Binding a Nocardioidaceae DUF4177 protein with a nanobody

The starting design is a 122-residue nanobody (VHH) that sits across a helix and the neighbouring strands of a DUF4177 domain-containing protein from Nocardioidaceae. Every structure and binding outcome here is computed, and none is measured.

Target sequence: MHDYGERIVEAAPDAVLEWLKTSAGSAGWTLLAVDDFGRGQHVTWVDAGDRSSRKAQLVAVVTPLDRGGCRVHLRER

Starting design: QVQLQESGGGLVQAGGSLRLSCAVSGSTSSILIMGWYRQAPGKQREFVASINNVGLALYRDSVKGRFTISRDNAKNTVYLQMNSLKPEDTAVYYCNAQKGLSFDDDSEDNYWGQGTQVTVSS

Numbering runs sequentially along each chain, not by an antibody scheme. The binder's I33, S50, L56 and L58 gather around target W19 on the helix, while N52 hydrogen-bonds to target T22 and S23. In CDR3, L101 lies between helix and strands, and S102, F103 and D104 hydrogen-bond to the backbone of target Y4. From the framework, Y37 reaches target R7, F47 covers target V9, and R60 and D61 hold target E10. Each candidate is built on the working design, the best so far.

1. S50V/N52M/L56N likely disfavors complex formation by a wide margin. No reliable pose emerges, so the new contacts are unknown. All three positions face the target helix. Methionine cannot reproduce N52's hydrogen bonds to target T22 and S23, and asparagine offers target W19 less hydrophobic surface than L56 does, but the edits cannot be separated here.

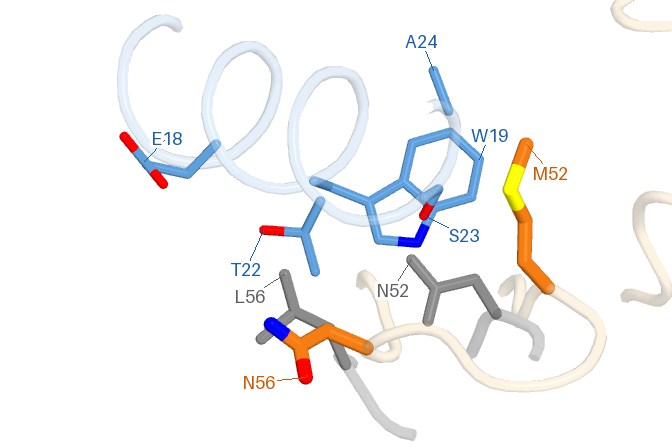
N52M and L56N near target W19, T22 and S23, with old side chains gray, new ones orange and target residues blue. These views use one predicted model apiece and draw its polar contacts as dashes; only those that persist from model to model count as bonds in the text.

2. Relative to the working design, A57T/L58Y/Y59W makes the predicted interaction much weaker. The model cannot place this binder with confidence. Of these CDR2 residues, only L58 is well engaged, against target A11, A15, V16 and W19. A larger, more polar tyrosine may fit that hydrophobic patch poorly, though the other edits could contribute.

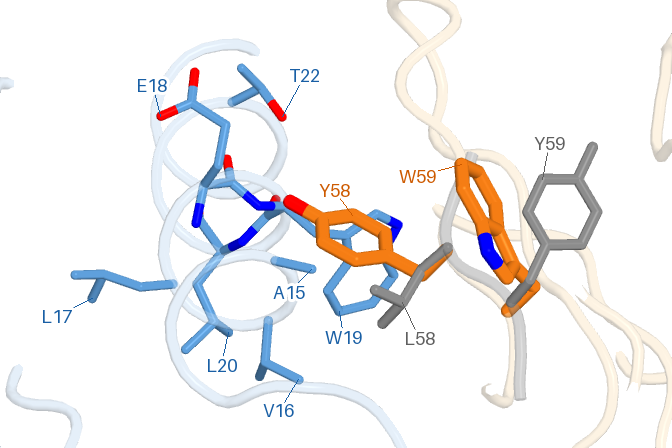
L58Y and Y59W, laid onto the earlier design's pose, near target A15, V16 and W19.

3. With L56N/N110W, predicted affinity stays about where it was, and the working design is unchanged. N56 keeps target T22 but gives up E18 and W19, while CDR3 position 110 has no steady contact before or after. Leucine therefore seems dispensable at 56, which turns suspicion in candidate 1 toward S50V or N52M.

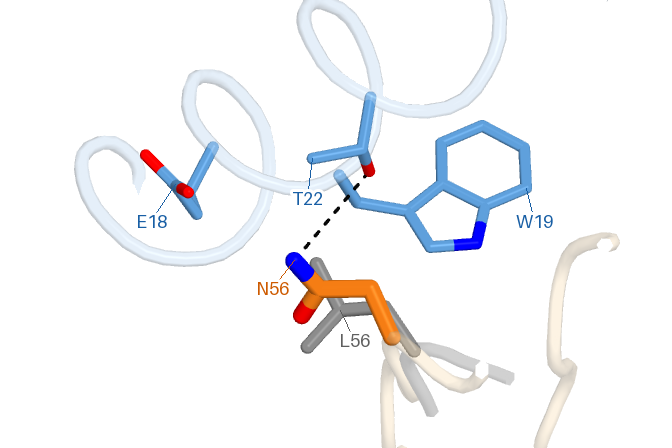
L56N beside target E18, W19 and T22.

4. S50T/L58F, placed in the working design, shifts predicted binding unfavorably. T50 rests against target W19 as serine did. F58 gains target V9 and loses A15, and in CDR3, L101 picks up target W19 and L20 while F103 leaves target E6. The ring at 58 may disturb how the binder seats, although it is not tested alone.

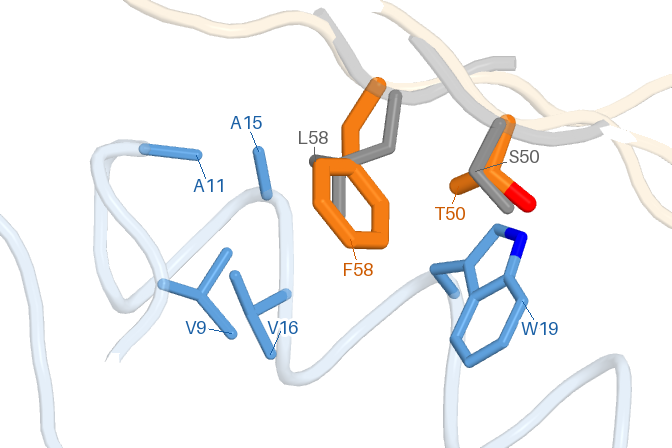
L58F and S50T among target V9, A11, A15, V16 and W19.

5. For S50T/F103L, predicted binding improves, and this becomes the working design. T50 now hydrogen-bonds to target W19 as well as packing against it. L103 loses target L74, as does L101, but keeps target G5, E6, R7 and V72 and the backbone bond to Y4, and adds a backbone hydrogen bond to target R7. A smaller side chain may let CDR3 settle better along the strand, but either edit could be responsible.

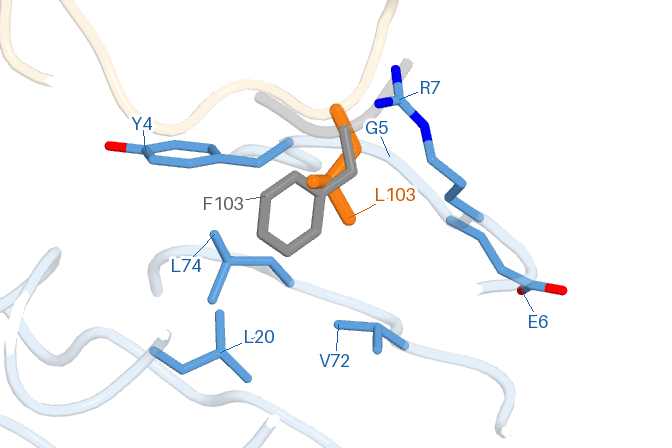
F103L beside target Y4, G5, E6, R7, V72 and L74.

6. Carrying N52L/L101F, the modelled complex appears far less stable than the working design. It has no dependable pose. Leucine cannot make N52's side-chain hydrogen bonds to the helix, and phenylalanine adds bulk where L101 fits among target Y4, S23, A24 and A27. Either could explain the loss.

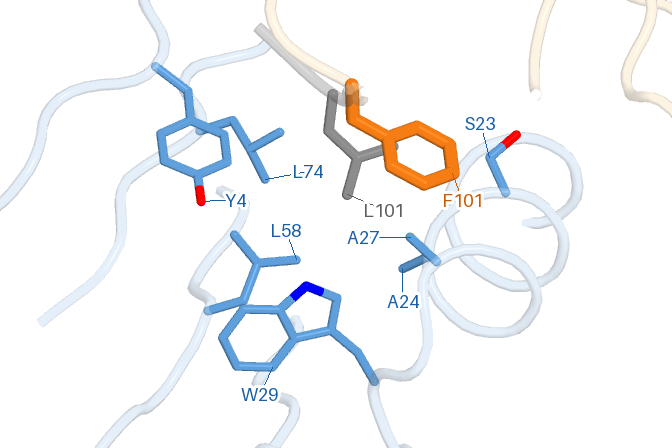
L101F, laid onto the earlier design's pose, near target Y4, S23, A24 and A27.

7. I33V/L103Y likely disfavors complex formation strongly. V33, in CDR1, still meets target W19. Y103 keeps target R7 and V72 but loses G5, E6 and the backbone bond to Y4, and L101 trades target A27 for L74. Since the starting phenylalanine kept that backbone bond, tyrosine's hydroxyl may be the difficulty, though I33V is not cleared.

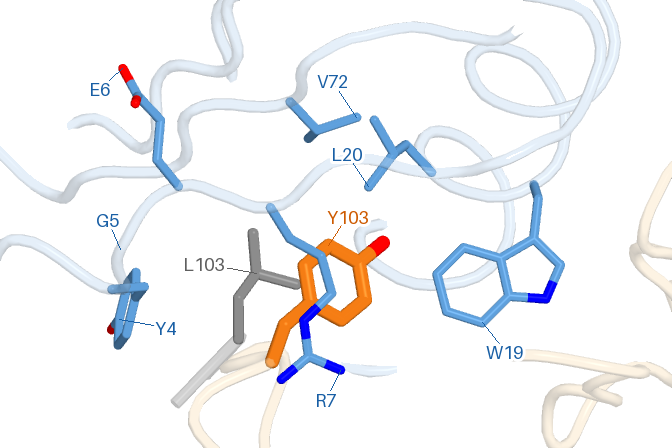
L103Y near target Y4, G5, E6, R7 and V72.

8. Against the working design, L56F/L101T makes the predicted interaction much weaker. The binder finds no convincing placement. Threonine is shorter and more polar than leucine, and probably fills the space between target Y4 and A24 poorly. The ring replacing L56, which lies on target E18, W19 and T22, may also matter.

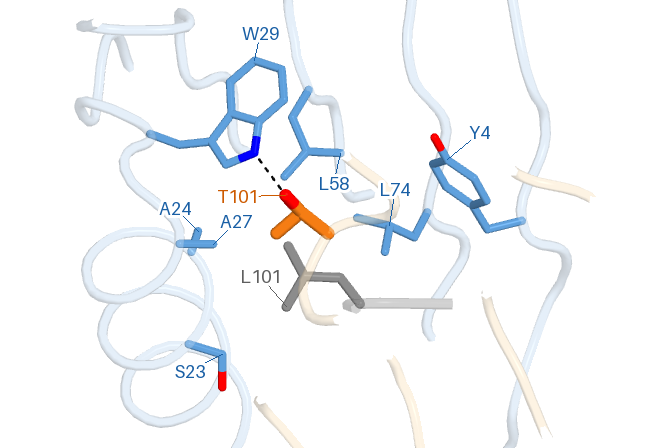
L101T near target Y4, S23, A24 and A27.

9. With L32N/N53D, predicted affinity falls. In CDR1, L32 covers target S26 and A27, whereas N32 makes no steady contact. D53 turns a glancing approach to target S26 into a hydrogen bond, but V54 comes off target T22. An exposed hydrogen bond may be poor compensation for lost hydrophobic packing.

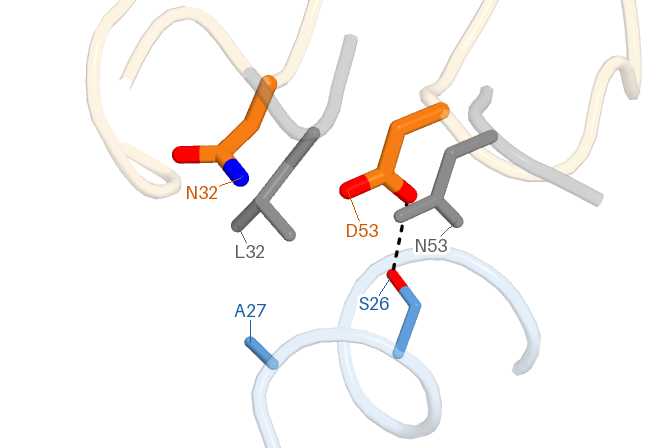
L32N and N53D beside target S26 and A27.

10. Putting L101F/L103F into the working design shifts predicted binding unfavorably. F101 leaves target Y4 and A27 for the target's W19, L20, L58 and L74, keeping S23 and A24. F103 regains target L74 and retains both backbone bonds. More contacts thus bring no benefit, perhaps because neighbouring rings crowd the site. That a pose survives with F101 points toward N52L in candidate 6.

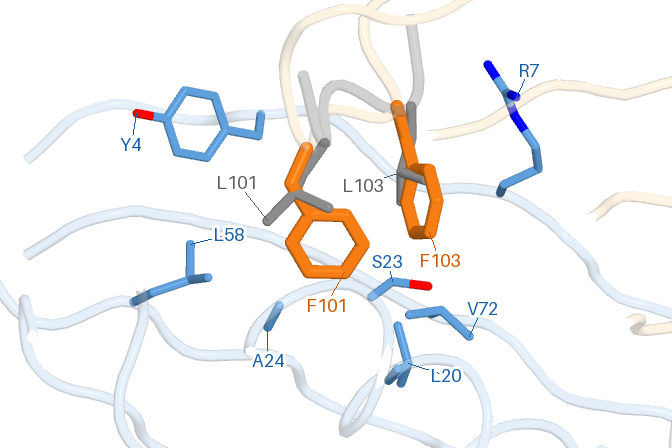
L103F and L101F among target Y4, R7, L20, S23, A24, L58 and V72.

11. For N52H/L101Y/L103G, predicted binding deteriorates sharply. No trustworthy pose remains to inspect. Histidine changes the geometry available for bonding to target T22 and S23, tyrosine brings a polar ring to a largely hydrophobic site, and glycine removes the side chain lying on target V72. Any of these could be costly.

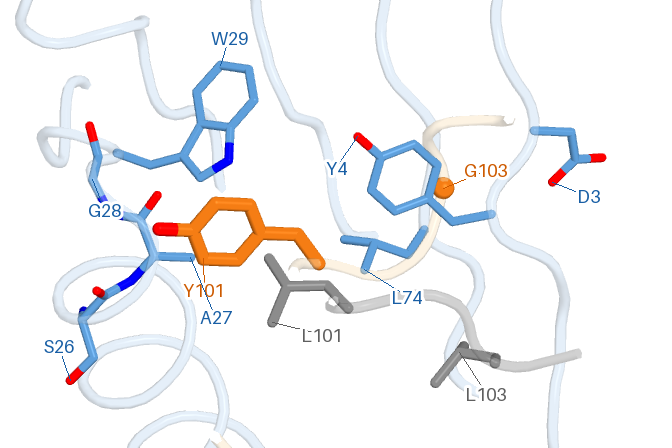
L101Y and L103G, laid onto the earlier design's pose, near target Y4, A27, W29 and L74.

12. Carrying I33F/L56F/L101F, the modelled complex appears less stable. F33 and F56 both touch target W19, but F56 loses T22, and F101 exchanges target A24 for L74. The hydrogen bond from T50 to target W19 also disappears. Added rings around the tryptophan may disturb its fit against threonine.

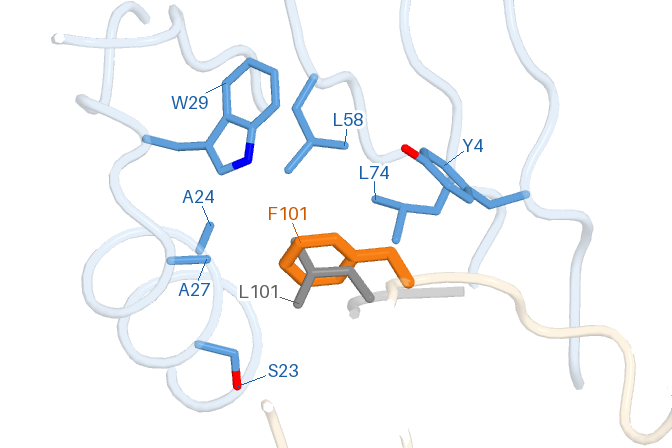
L101F beside target Y4, S23, A27 and L74.

13. L101Y/L103I likely disfavors complex formation heavily. The pose is too uncertain to yield contacts. Both candidates with Y101 behave this way, so its hydroxyl may be awkward between the target's helix and strands. Isoleucine, branching closer to the backbone than leucine, could also upset the pairing of 103 with target Y4.

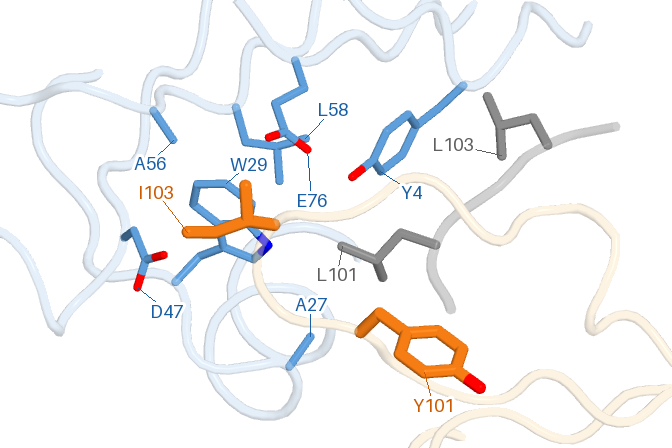
L103I and L101Y, laid onto the earlier design's pose, near target Y4, A27, W29 and L58.

14. Compared with the working design, S102I/L103M makes the predicted interaction weaker. I102 touches target L74 but lacks serine's hydrogen bond to the target Y4 backbone. M103 retains only its backbone bond to target R7. Y37 loses its bond to that arginine, and L101 leaves target Y4 and A27, suggesting that CDR3 has loosened from the strand.

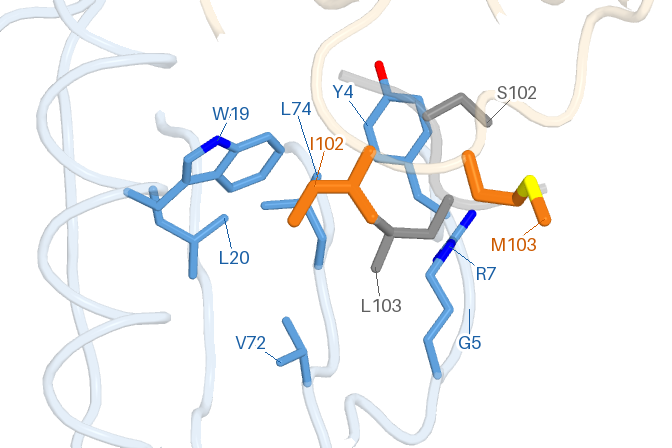
L103M and S102I near target Y4, G5, R7, V72 and L74.

15. With L56K/A57D/D105L, predicted affinity rises, and this becomes the working design. K56 stays on target W19 and T22 but loses E18, forming no salt bridge with it, while position 57 still only grazes target W19. In CDR3, L105 replaces a salt bridge to target R7 with packing, plausibly against the arginine's aliphatic stem. L103 gains target H73 and L74 while losing its backbone bond to R7. Better hydrophobic coverage may explain the gain, but no edit is isolated.

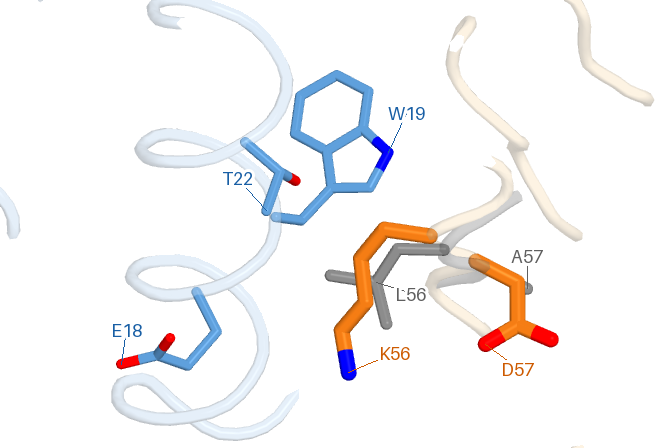
L56K and A57D beside target E18, W19 and T22.

16. L32Q/D57S, introduced into the working design, shifts predicted binding unfavorably. Q32 touches target A27 just as leucine does, and S57 brushes target W19 just as aspartate does. The contacts do not explain the decline, though this is another setback involving a polar residue at 32.

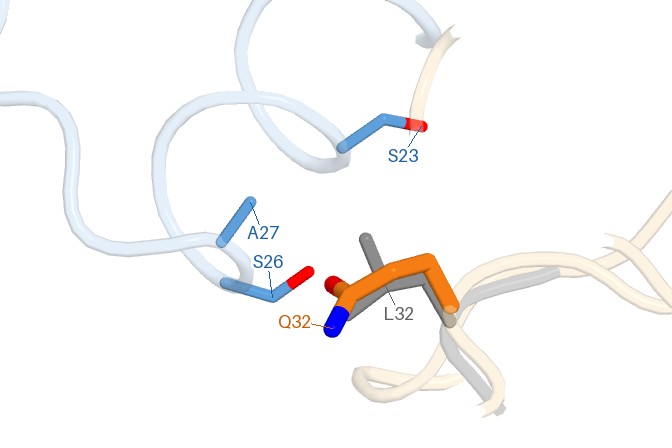
L32Q near target S23, S26 and A27.

17. For L101M/L105A, predicted binding deteriorates. M101 trades target A27 for L74, and A105 no longer contacts target R7. L103 loses target H73, although it and D104 recover backbone bonds to the strand. The loss fits a useful role for L105, but the more flexible methionine may share the blame.

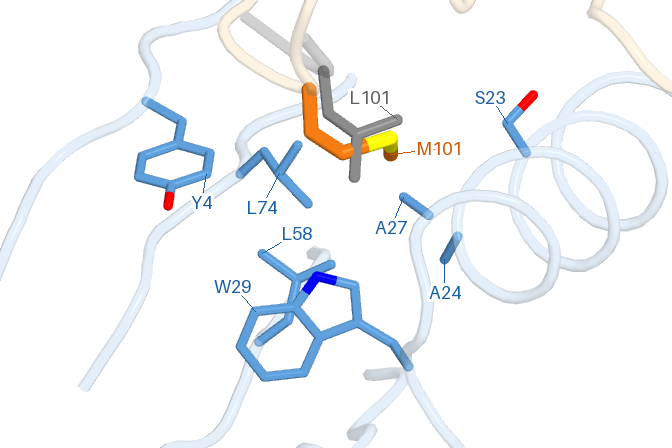
L101M among target Y4, S23, A24, A27 and L74.

18. Carrying N52L/V54S/L101F, the modelled complex appears far less stable than the working design. Its pose cannot be assigned with confidence. V54 only skims target T22 and S26, and F101 allows a pose in candidates 10 and 12. The likeliest cause is therefore the loss of N52's hydrogen bonds to target T22 and S23.

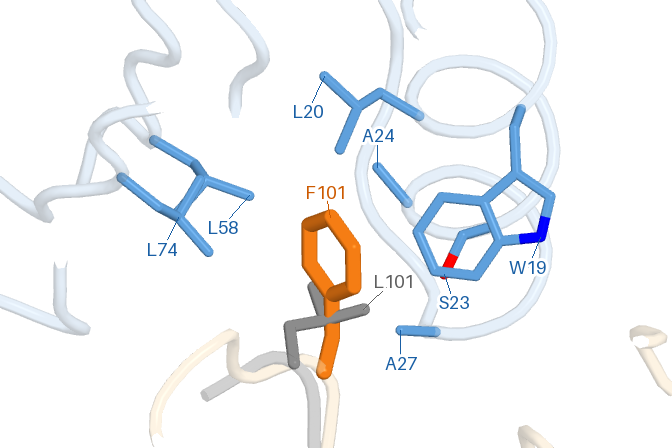
L101F near target W19, L20, S23, A24, A27 and L74.

The best design overall is candidate 15, which carries S50T/L56K/A57D/F103L/D105L. Its interface is confidently modelled, and it is predicted to bind far better than the start.

Final design: QVQLQESGGGLVQAGGSLRLSCAVSGSTSSILIMGWYRQAPGKQREFVATINNVGKDLYRDSVKGRFTISRDNAKNTVYLQMNSLKPEDTAVYYCNAQKGLSLDLDSEDNYWGQGTQVTVSS

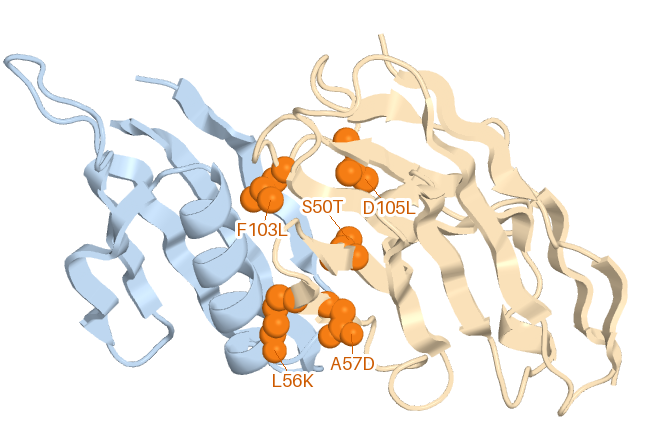
The whole final complex, with the target pale blue, the binder pale orange and side chains that differ from the start as orange spheres.

On the target helix, the predictions favor modest side chains around W19: the binder's I33 and L58 for packing, and T50 for packing and a hydrogen bond. They favor asparagine at 52 for target T22 and S23, since every candidate replacing it loses a reliable pose. Leucine at 32 suits target A27, while 56 is more permissive, accepting asparagine or lysine.

Along the target strands, they favor leucine at 101 and 103, serine at 102 to bond the backbone of target Y4, and, more tentatively, leucine at 105 against target R7. The framework contacts from Y37, F47, R60 and D61 persist, but those positions are untested. The predictions argue against added rings at 33, 58 and 101, tyrosine at 103, polar residues at 32, and edits that break the backbone pairing with target Y4. Because the edits come in groups, these preferences are inferences, but together they favor a close fit with intact hydrogen bonds over added bulk.